# Interface mutations in a minibinder against a Clostridium perfringens response regulator

The target was a response regulator from Clostridium perfringens, possibly a single domain of it.

Target sequence: MKSLLEIYSVGNYLYPGILIAQLDISAIECYKILSLLEEMKIVEKSFEEYCRECKKVNGKIHDSFAEIPEEIYCKFCGRQLDPIDDVIVIYRVIKDE

Starting binder: RSYLLKQLVKIYRENKDALKAILKNGEPDEKKVKKFFERLERILKNYPYPPEPHMSPIDILIVAVENEELEIVLDVLEDIEARFQ

A model of the two together, with the target as the first chain:
């Protein structure tokens, strides 16, 4: 984990789905690790719009689940996204340790 | 969809102080924790989408309930509650 964090600089995002595949760990193990890093103030949770139809991240990232607008659209296919379901949790690196 | 969130928030609000105290003090109240998870499981059972590697808050909640990870469940429910009010 520490050597992986050396690759990520402050301001970059950790994608749990990518980490799960790269580290060959379970989803729950991945989120437990990320929760610990957040408790240590190394990362900060964020919410990115994600189209379940395209299976593509849309690039618009919010600091909280609450602030995601009700009317959002996929930039690839134009489908109206559901702010409850068409969002993924990602983590921003805030501390270089 | 609105009903799902309202049910989750209601359960969270009814139990959050007691469950957070259990986590902080390390004193198990297995009956209360088990009952809490059972209520969440019944609500989440009707969620139509299977979890994907890129997980939404509800996807994380489902996995965390399945794995009995109370701290993660409470953290996710806090995010969900904030959207309601």

All structures and outcomes reflect how a computer model saw the interface, and none was measured in a laboratory.

## The central loop and helix 4

S56N changed a binder loop serine that lay against target V87. The mutant looked like a step backward for predicted binding. The asparagine hydrogen-bonded to the backbone of target I84, D85 and V87, but binder H54 left target I88 and binder E52 lost its salt bridge to target K55. The new bonds may have come at the cost of the loop's fit.

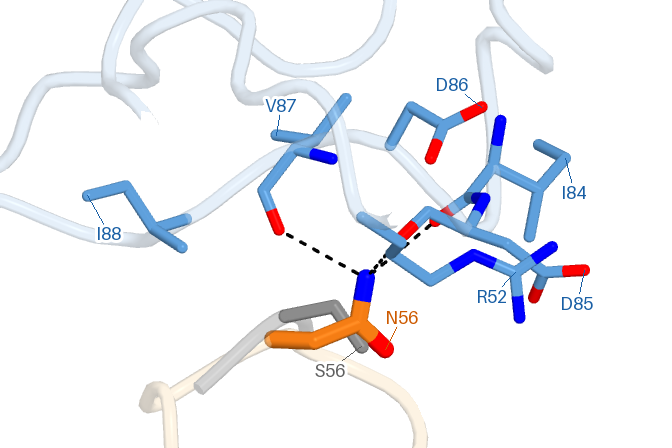
S56N near target I84, D85 and V87, with the old side chain gray, the new one orange and target residues blue. Dashes in these pictures mark polar contacts in a single prediction; the text follows the consensus of the predictions, so the two can differ.

E71K replaced a helix 4 glutamate that sat close to the like-charged target E39. Carrying it, the modelled complex appeared more stable than the parent. The lysine formed a salt bridge with target E39, probably turning repulsion into attraction. This mutant became the parent.

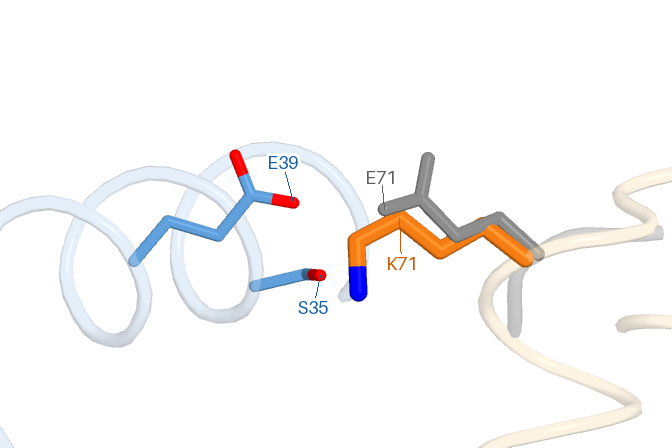
E71K with target S35 and E39.

P53R, S56D and I72P altered binder residues touching target G17, V87, and Y31 and K32, respectively. Computed against the parent, the outcome was strongly negative. The mutant could not be placed reliably on the target. Proline may have disrupted helix 4, although either new loop charge could also have contributed.

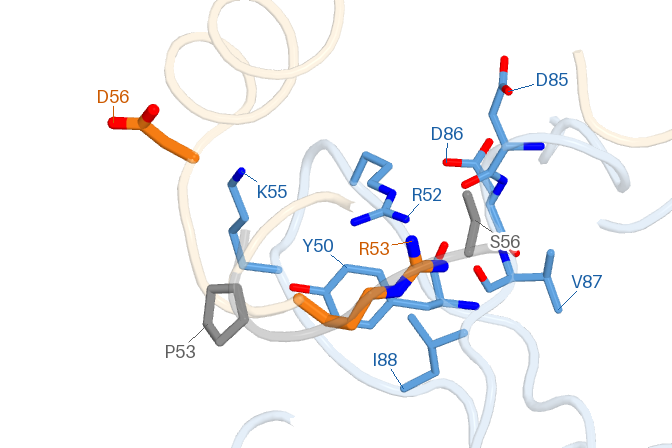
P53R and S56D laid onto the parent's pose, near target R52, D85 and V87.

D59I, A82I and R83N came next. In helix 3, binder D59 paired with target R52, while in helix 4, A82 grazed target A66. Binder R83 hydrogen-bonded to the backbone of target F65 and I68, packed against that region and paired with target E70. The mutant looked like a large setback in the prediction. Neither isoleucine made a lasting contact, and the asparagine reached only target A66. The lost polar anchors were plausible causes, but their shares could not be separated.

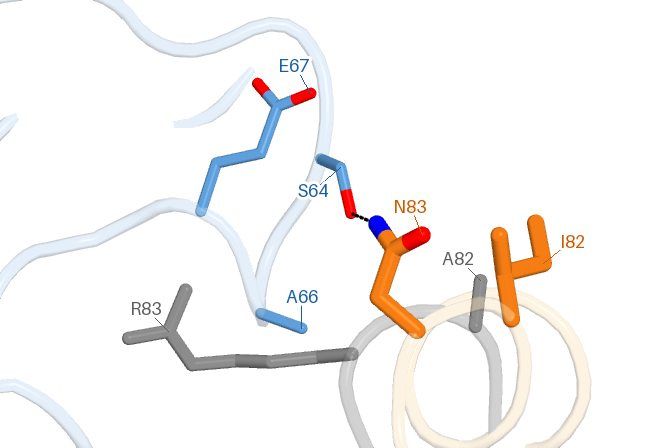
R83N and A82I near target S64, A66 and E67, with the parent laid onto the new pose.

R1A, K71E and D75Q changed binder residues that paired with target D82, paired with target E39, and skimmed target S35 and K45, respectively. With these mutations, the computed complex appeared about as stable as the parent, which was retained. The alanine touched target I84 and the glutamine hydrogen-bonded to target S35, perhaps offsetting the renewed repulsion at target E39.

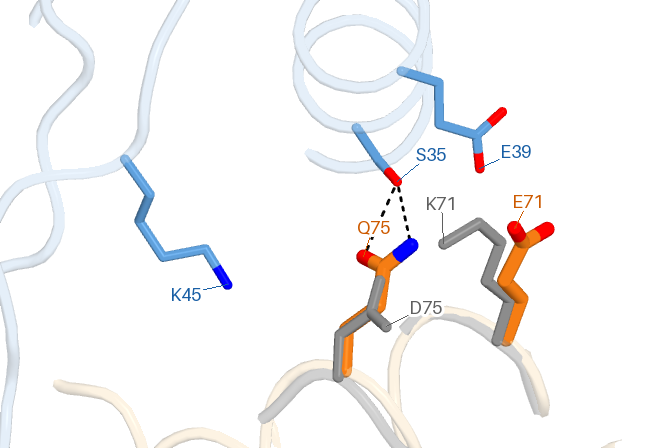
K71E and D75Q with target S35, E39 and K45.

K71L replaced only the lysine paired with target E39. Relative to the parent, the computed effect on binding was negative. The leucine found no stable partner, suggesting that the positive charge contributed more than simple relief from repulsion.

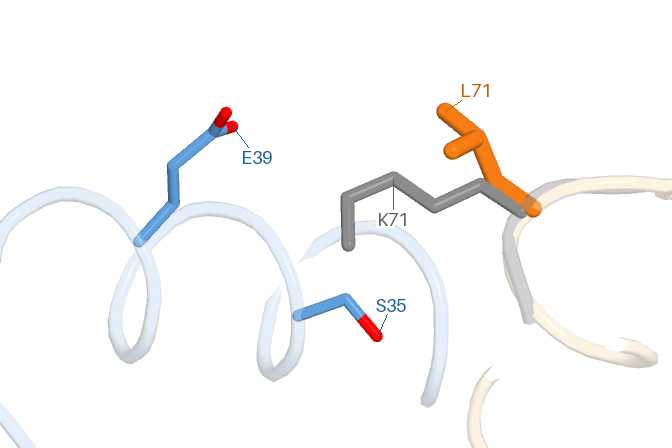
K71L beside target S35 and E39.

## Helix 3 and its surroundings

R1S, K34Q and V63I were combined. Binder R1 paired with target D82, K34 in helix 2 made no consistent contact, and V63 in helix 3 rested on target I28. The mutant looked like an improvement in predicted binding. The serine and glutamine stayed clear of the target, whereas the isoleucine covered target A27, I28 and Y31. Fuller hydrophobic packing was the likeliest explanation, although V63I was not tested alone. All three mutations were carried forward.

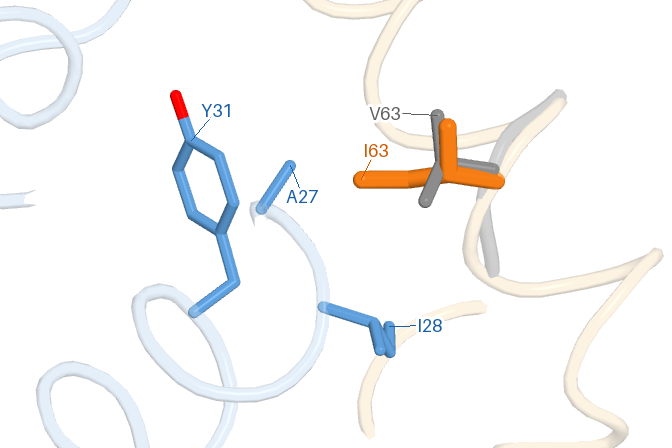
V63I against target A27, I28 and Y31.

I60V shortened a helix 3 residue that packed against target Y31 and V89. The modelled complex appeared about as stable as the parent, and the mutation was not kept. The valine still met target Y31 but no longer reached V89, a contact that was apparently dispensable.

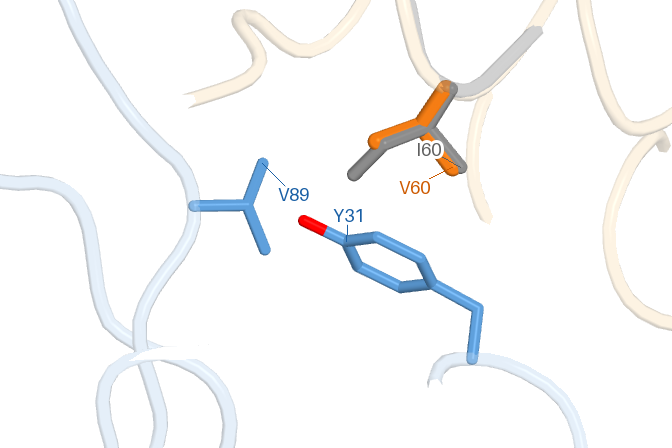
I60V with target Y31 and V89.

I63N, I80L and R83K altered the binder's contact with target A27, I28 and Y31, a helix 4 contact with target F65, and the arginine linked to target F65, I68 and E70. The computed outcome was strongly unfavorable. The asparagine scarcely met the hydrophobic patch, while the leucine still touched target F65. The lysine kept the backbone bond to target I68 but lost the F65 bond and the E70 salt bridge. Weaker packing and a reduced polar network may both have mattered.

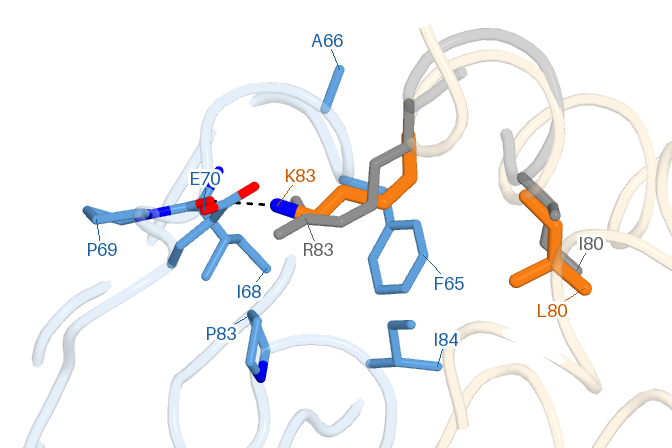
R83K and I80L near target F65, I68 and E70.

Y47D, P57W and I60Y changed a binder loop tyrosine hydrogen-bonded to target D85 and helix 3 residues nestled against target F47, F65 and V89 (P57) and Y31 and V89 (I60). In the model, the mutant looked like a major step backward. No dependable binding arrangement emerged. The aromatic rings may have overfilled the core, and the aspartate may have repelled target D85.

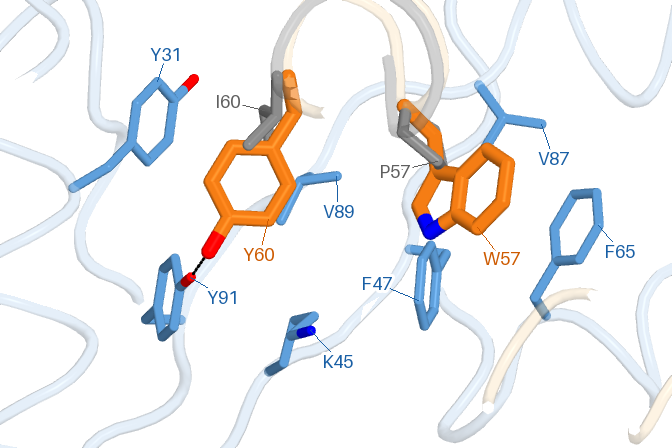
P57W and I60Y among target Y31, F47, F65 and V89.

## Helix 4 and the preceding loop

E69Y, D79N and R83E replaced binder residues that formed salt bridges with target K32, K45 and E70, respectively. E69 also touched target I28, and D79 touched target F47. Carrying these mutations, the predicted complex appeared far less stable than the parent. The tyrosine preserved the packing, the asparagine only brushed target K45, and the glutamate moved to target S64 and A66. All of those salt bridges disappeared, so no single mutation could be held responsible.

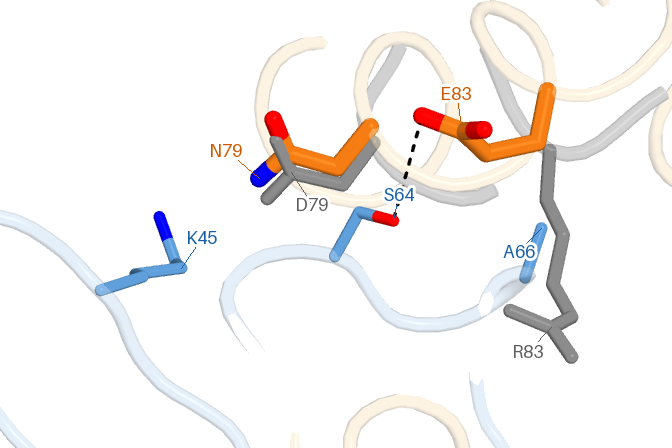
R83E and D79N near target K45, S64 and A66, with the parent laid onto the new pose.

D75A trimmed a helix 4 aspartate that only grazed target S35 and K45. Computed against the parent, binding was essentially flat, and the parent was retained. The alanine remained marginally in touch with target K45, consistent with a peripheral position.

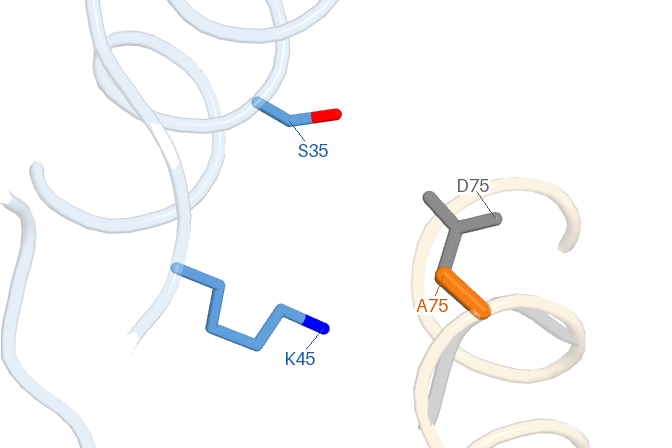
D75A with target S35 and K45.

E69N changed the binder loop glutamate that lay on target I28 and paired with target K32. The mutant looked like a draw in the prediction and was not adopted. The asparagine hardly reached target K32, so this salt bridge seemed to add little, perhaps because water competed for its charges.

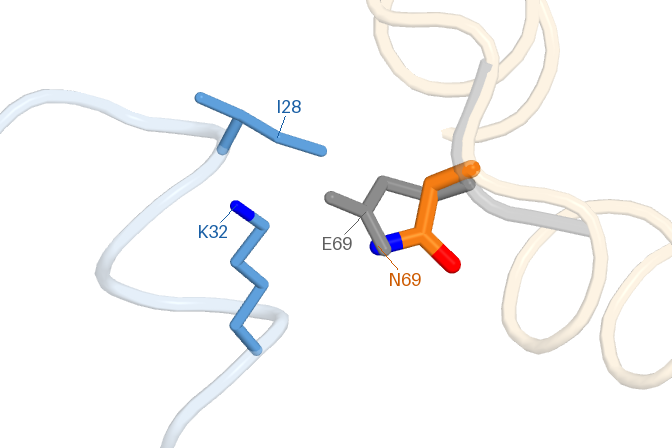
E69N beside target I28 and K32.

R83Y replaced only the binder arginine that engaged target E70 and the backbone of target F65 and I68. With tyrosine there, the modelled complex appeared much less stable than the parent. The ring packed against target F65 and I84 but reproduced none of the polar bonds. Arginine's reach, charge and hydrogen-bond donors were probably needed together, in keeping with the earlier mutants at this position.

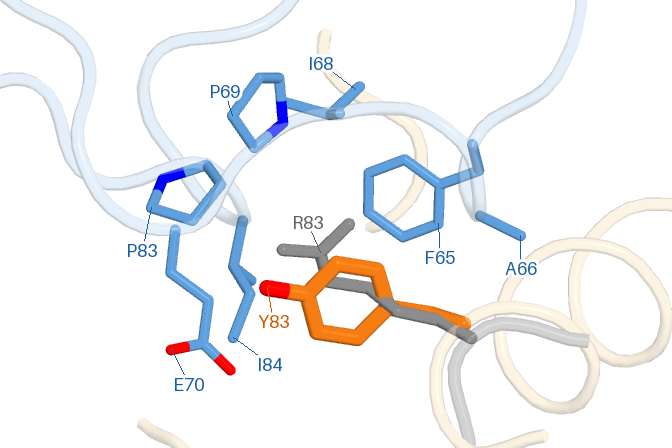
R83Y near target F65, I68, E70 and I84.

I80M exchanged the helix 4 isoleucine resting on target F65. The computed outcome was about level with the parent, which stayed in place. The methionine made only glancing contact with target F65, suggesting that close packing from this position was not essential.

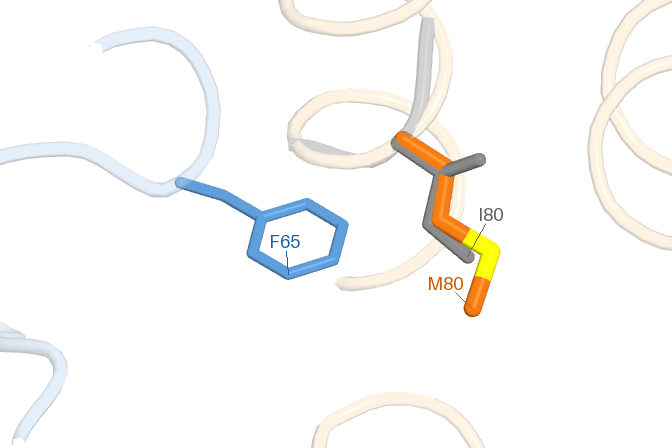
I80M next to target F65.

## The central loop and helix 3

E52P replaced a binder loop glutamate that paired with target R52 and K55. The mutant looked like a loss for predicted binding. The proline touched target R52 without a salt bridge, binder P53 left target G17, and binder H54 lost its backbone hydrogen bond to target R52. Both the missing charge and a stiffer loop could have been responsible.

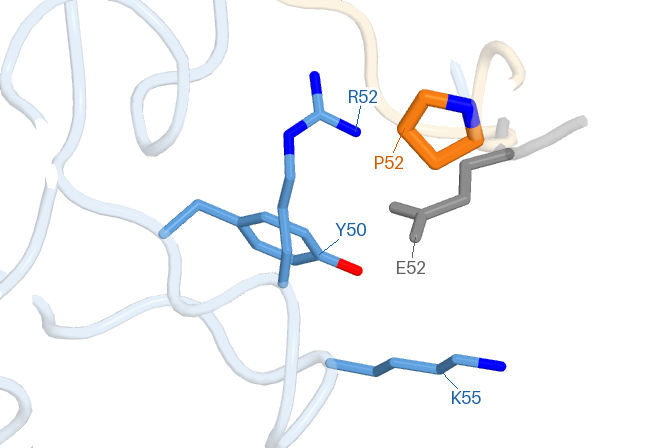
E52P with target Y50, R52 and K55.

I63M changed the helix 3 isoleucine covering target A27, I28 and Y31. Carrying methionine, the computed complex appeared less stable than the parent. The same target residues were touched, so the contacts did not explain the decline. A branched, less flexible side chain may simply have fitted better.

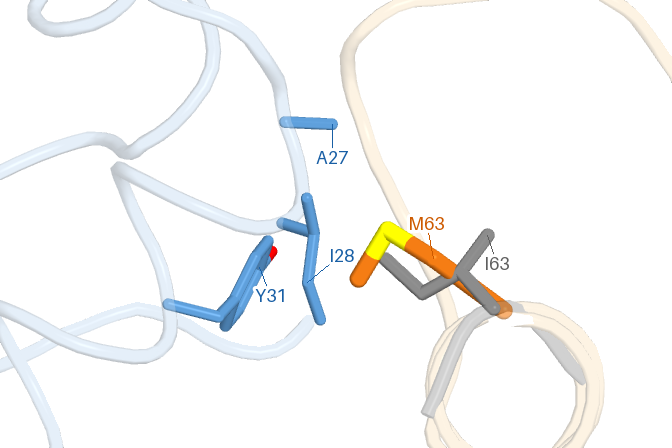
I63M against target A27, I28 and Y31.

Y47E, M55I and I63V were made together. Binder Y47 hydrogen-bonded to target D85, and I63 covered target A27, I28 and Y31. In the loop, binder M55 packed against target A27 and Y31 and shared a backbone hydrogen bond with target V89. The computed result was heavily negative for binding. The glutamate lost touch with the target, and the valine reached only target I28. The new isoleucine kept the backbone bond but turned toward target Y50 and I88, while binder E52 and H54 lost their bonds to target R52. These losses probably accumulated.

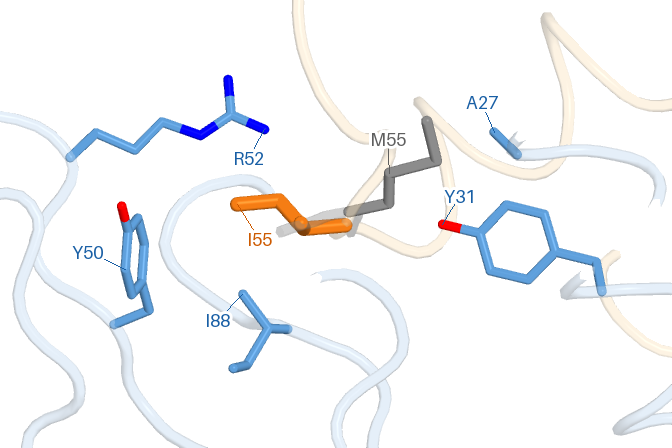
M55I among target A27, Y31, Y50 and I88.

M55H changed only the binder methionine that lay against target A27 and Y31. The mutant looked like a gain in predicted binding. The histidine packed against target Y31, hydrogen-bonded to it and preserved the backbone bond to target V89. That added polar bond probably outweighed the loss of binder I63's contact with target Y31, and the mutation was kept.

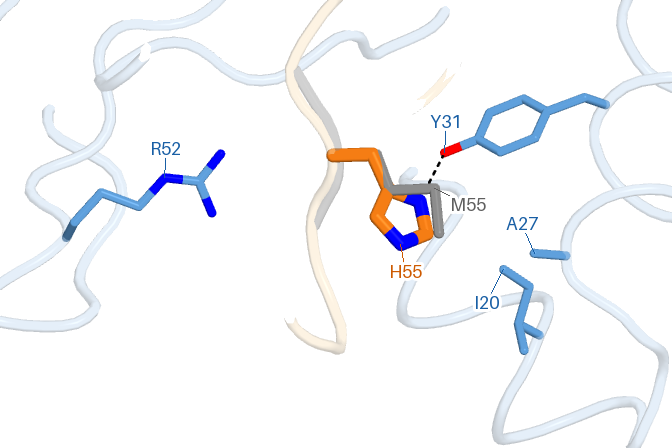
M55H with target I20, A27 and Y31.

## What the target wants from a binder

The best design carried R1S, K34Q, M55H, V63I and E71K. It was predicted to bind far better than the starting binder, with a confidently modelled interface.

Final binder: SSYLLKQLVKIYRENKDALKAILKNGEPDEKKVQKFFERLERILKNYPYPPEPHHSPIDILIIAVENEELKIVLDVLEDIEARFQ

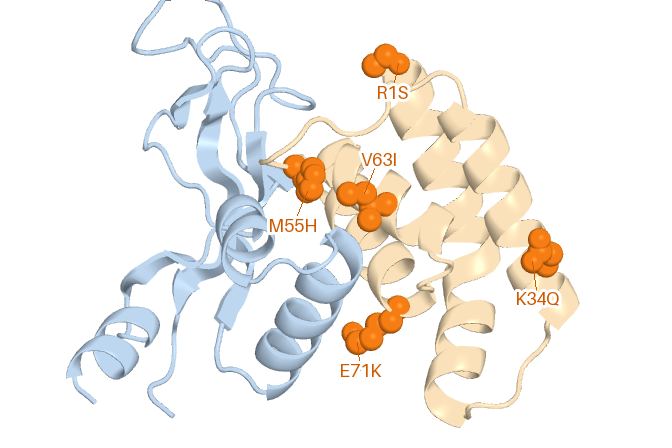
The final complex, with the target pale blue, the binder pale orange and side chains that differ from the start as orange spheres.

The predictions favored a compact hydrophobic center, with binder P57 against target F47, F65 and V89, isoleucine or valine at binder position 60 against target Y31, and isoleucine at position 63 against target A27 and I28. Around it, they favored binder R83 for target E70 and the nearby backbone, K71 opposite target E39, and H55 bonded to target Y31 and V89. In the central loop, binder E52 and S56 fared better than their replacements. Binder Y47, D59, I72 and D79 also held contacts, but were changed only in combinations.

Binder positions 69, 75 and 80 tolerated the single mutations tried. The predictions argued against replacing R83, stripping the positive charge from position 71, and putting proline at 52, asparagine at 56 or methionine at 63. Bulky aromatics in the center and proline within helix 4 also seemed best avoided, although that evidence came only from combined mutants.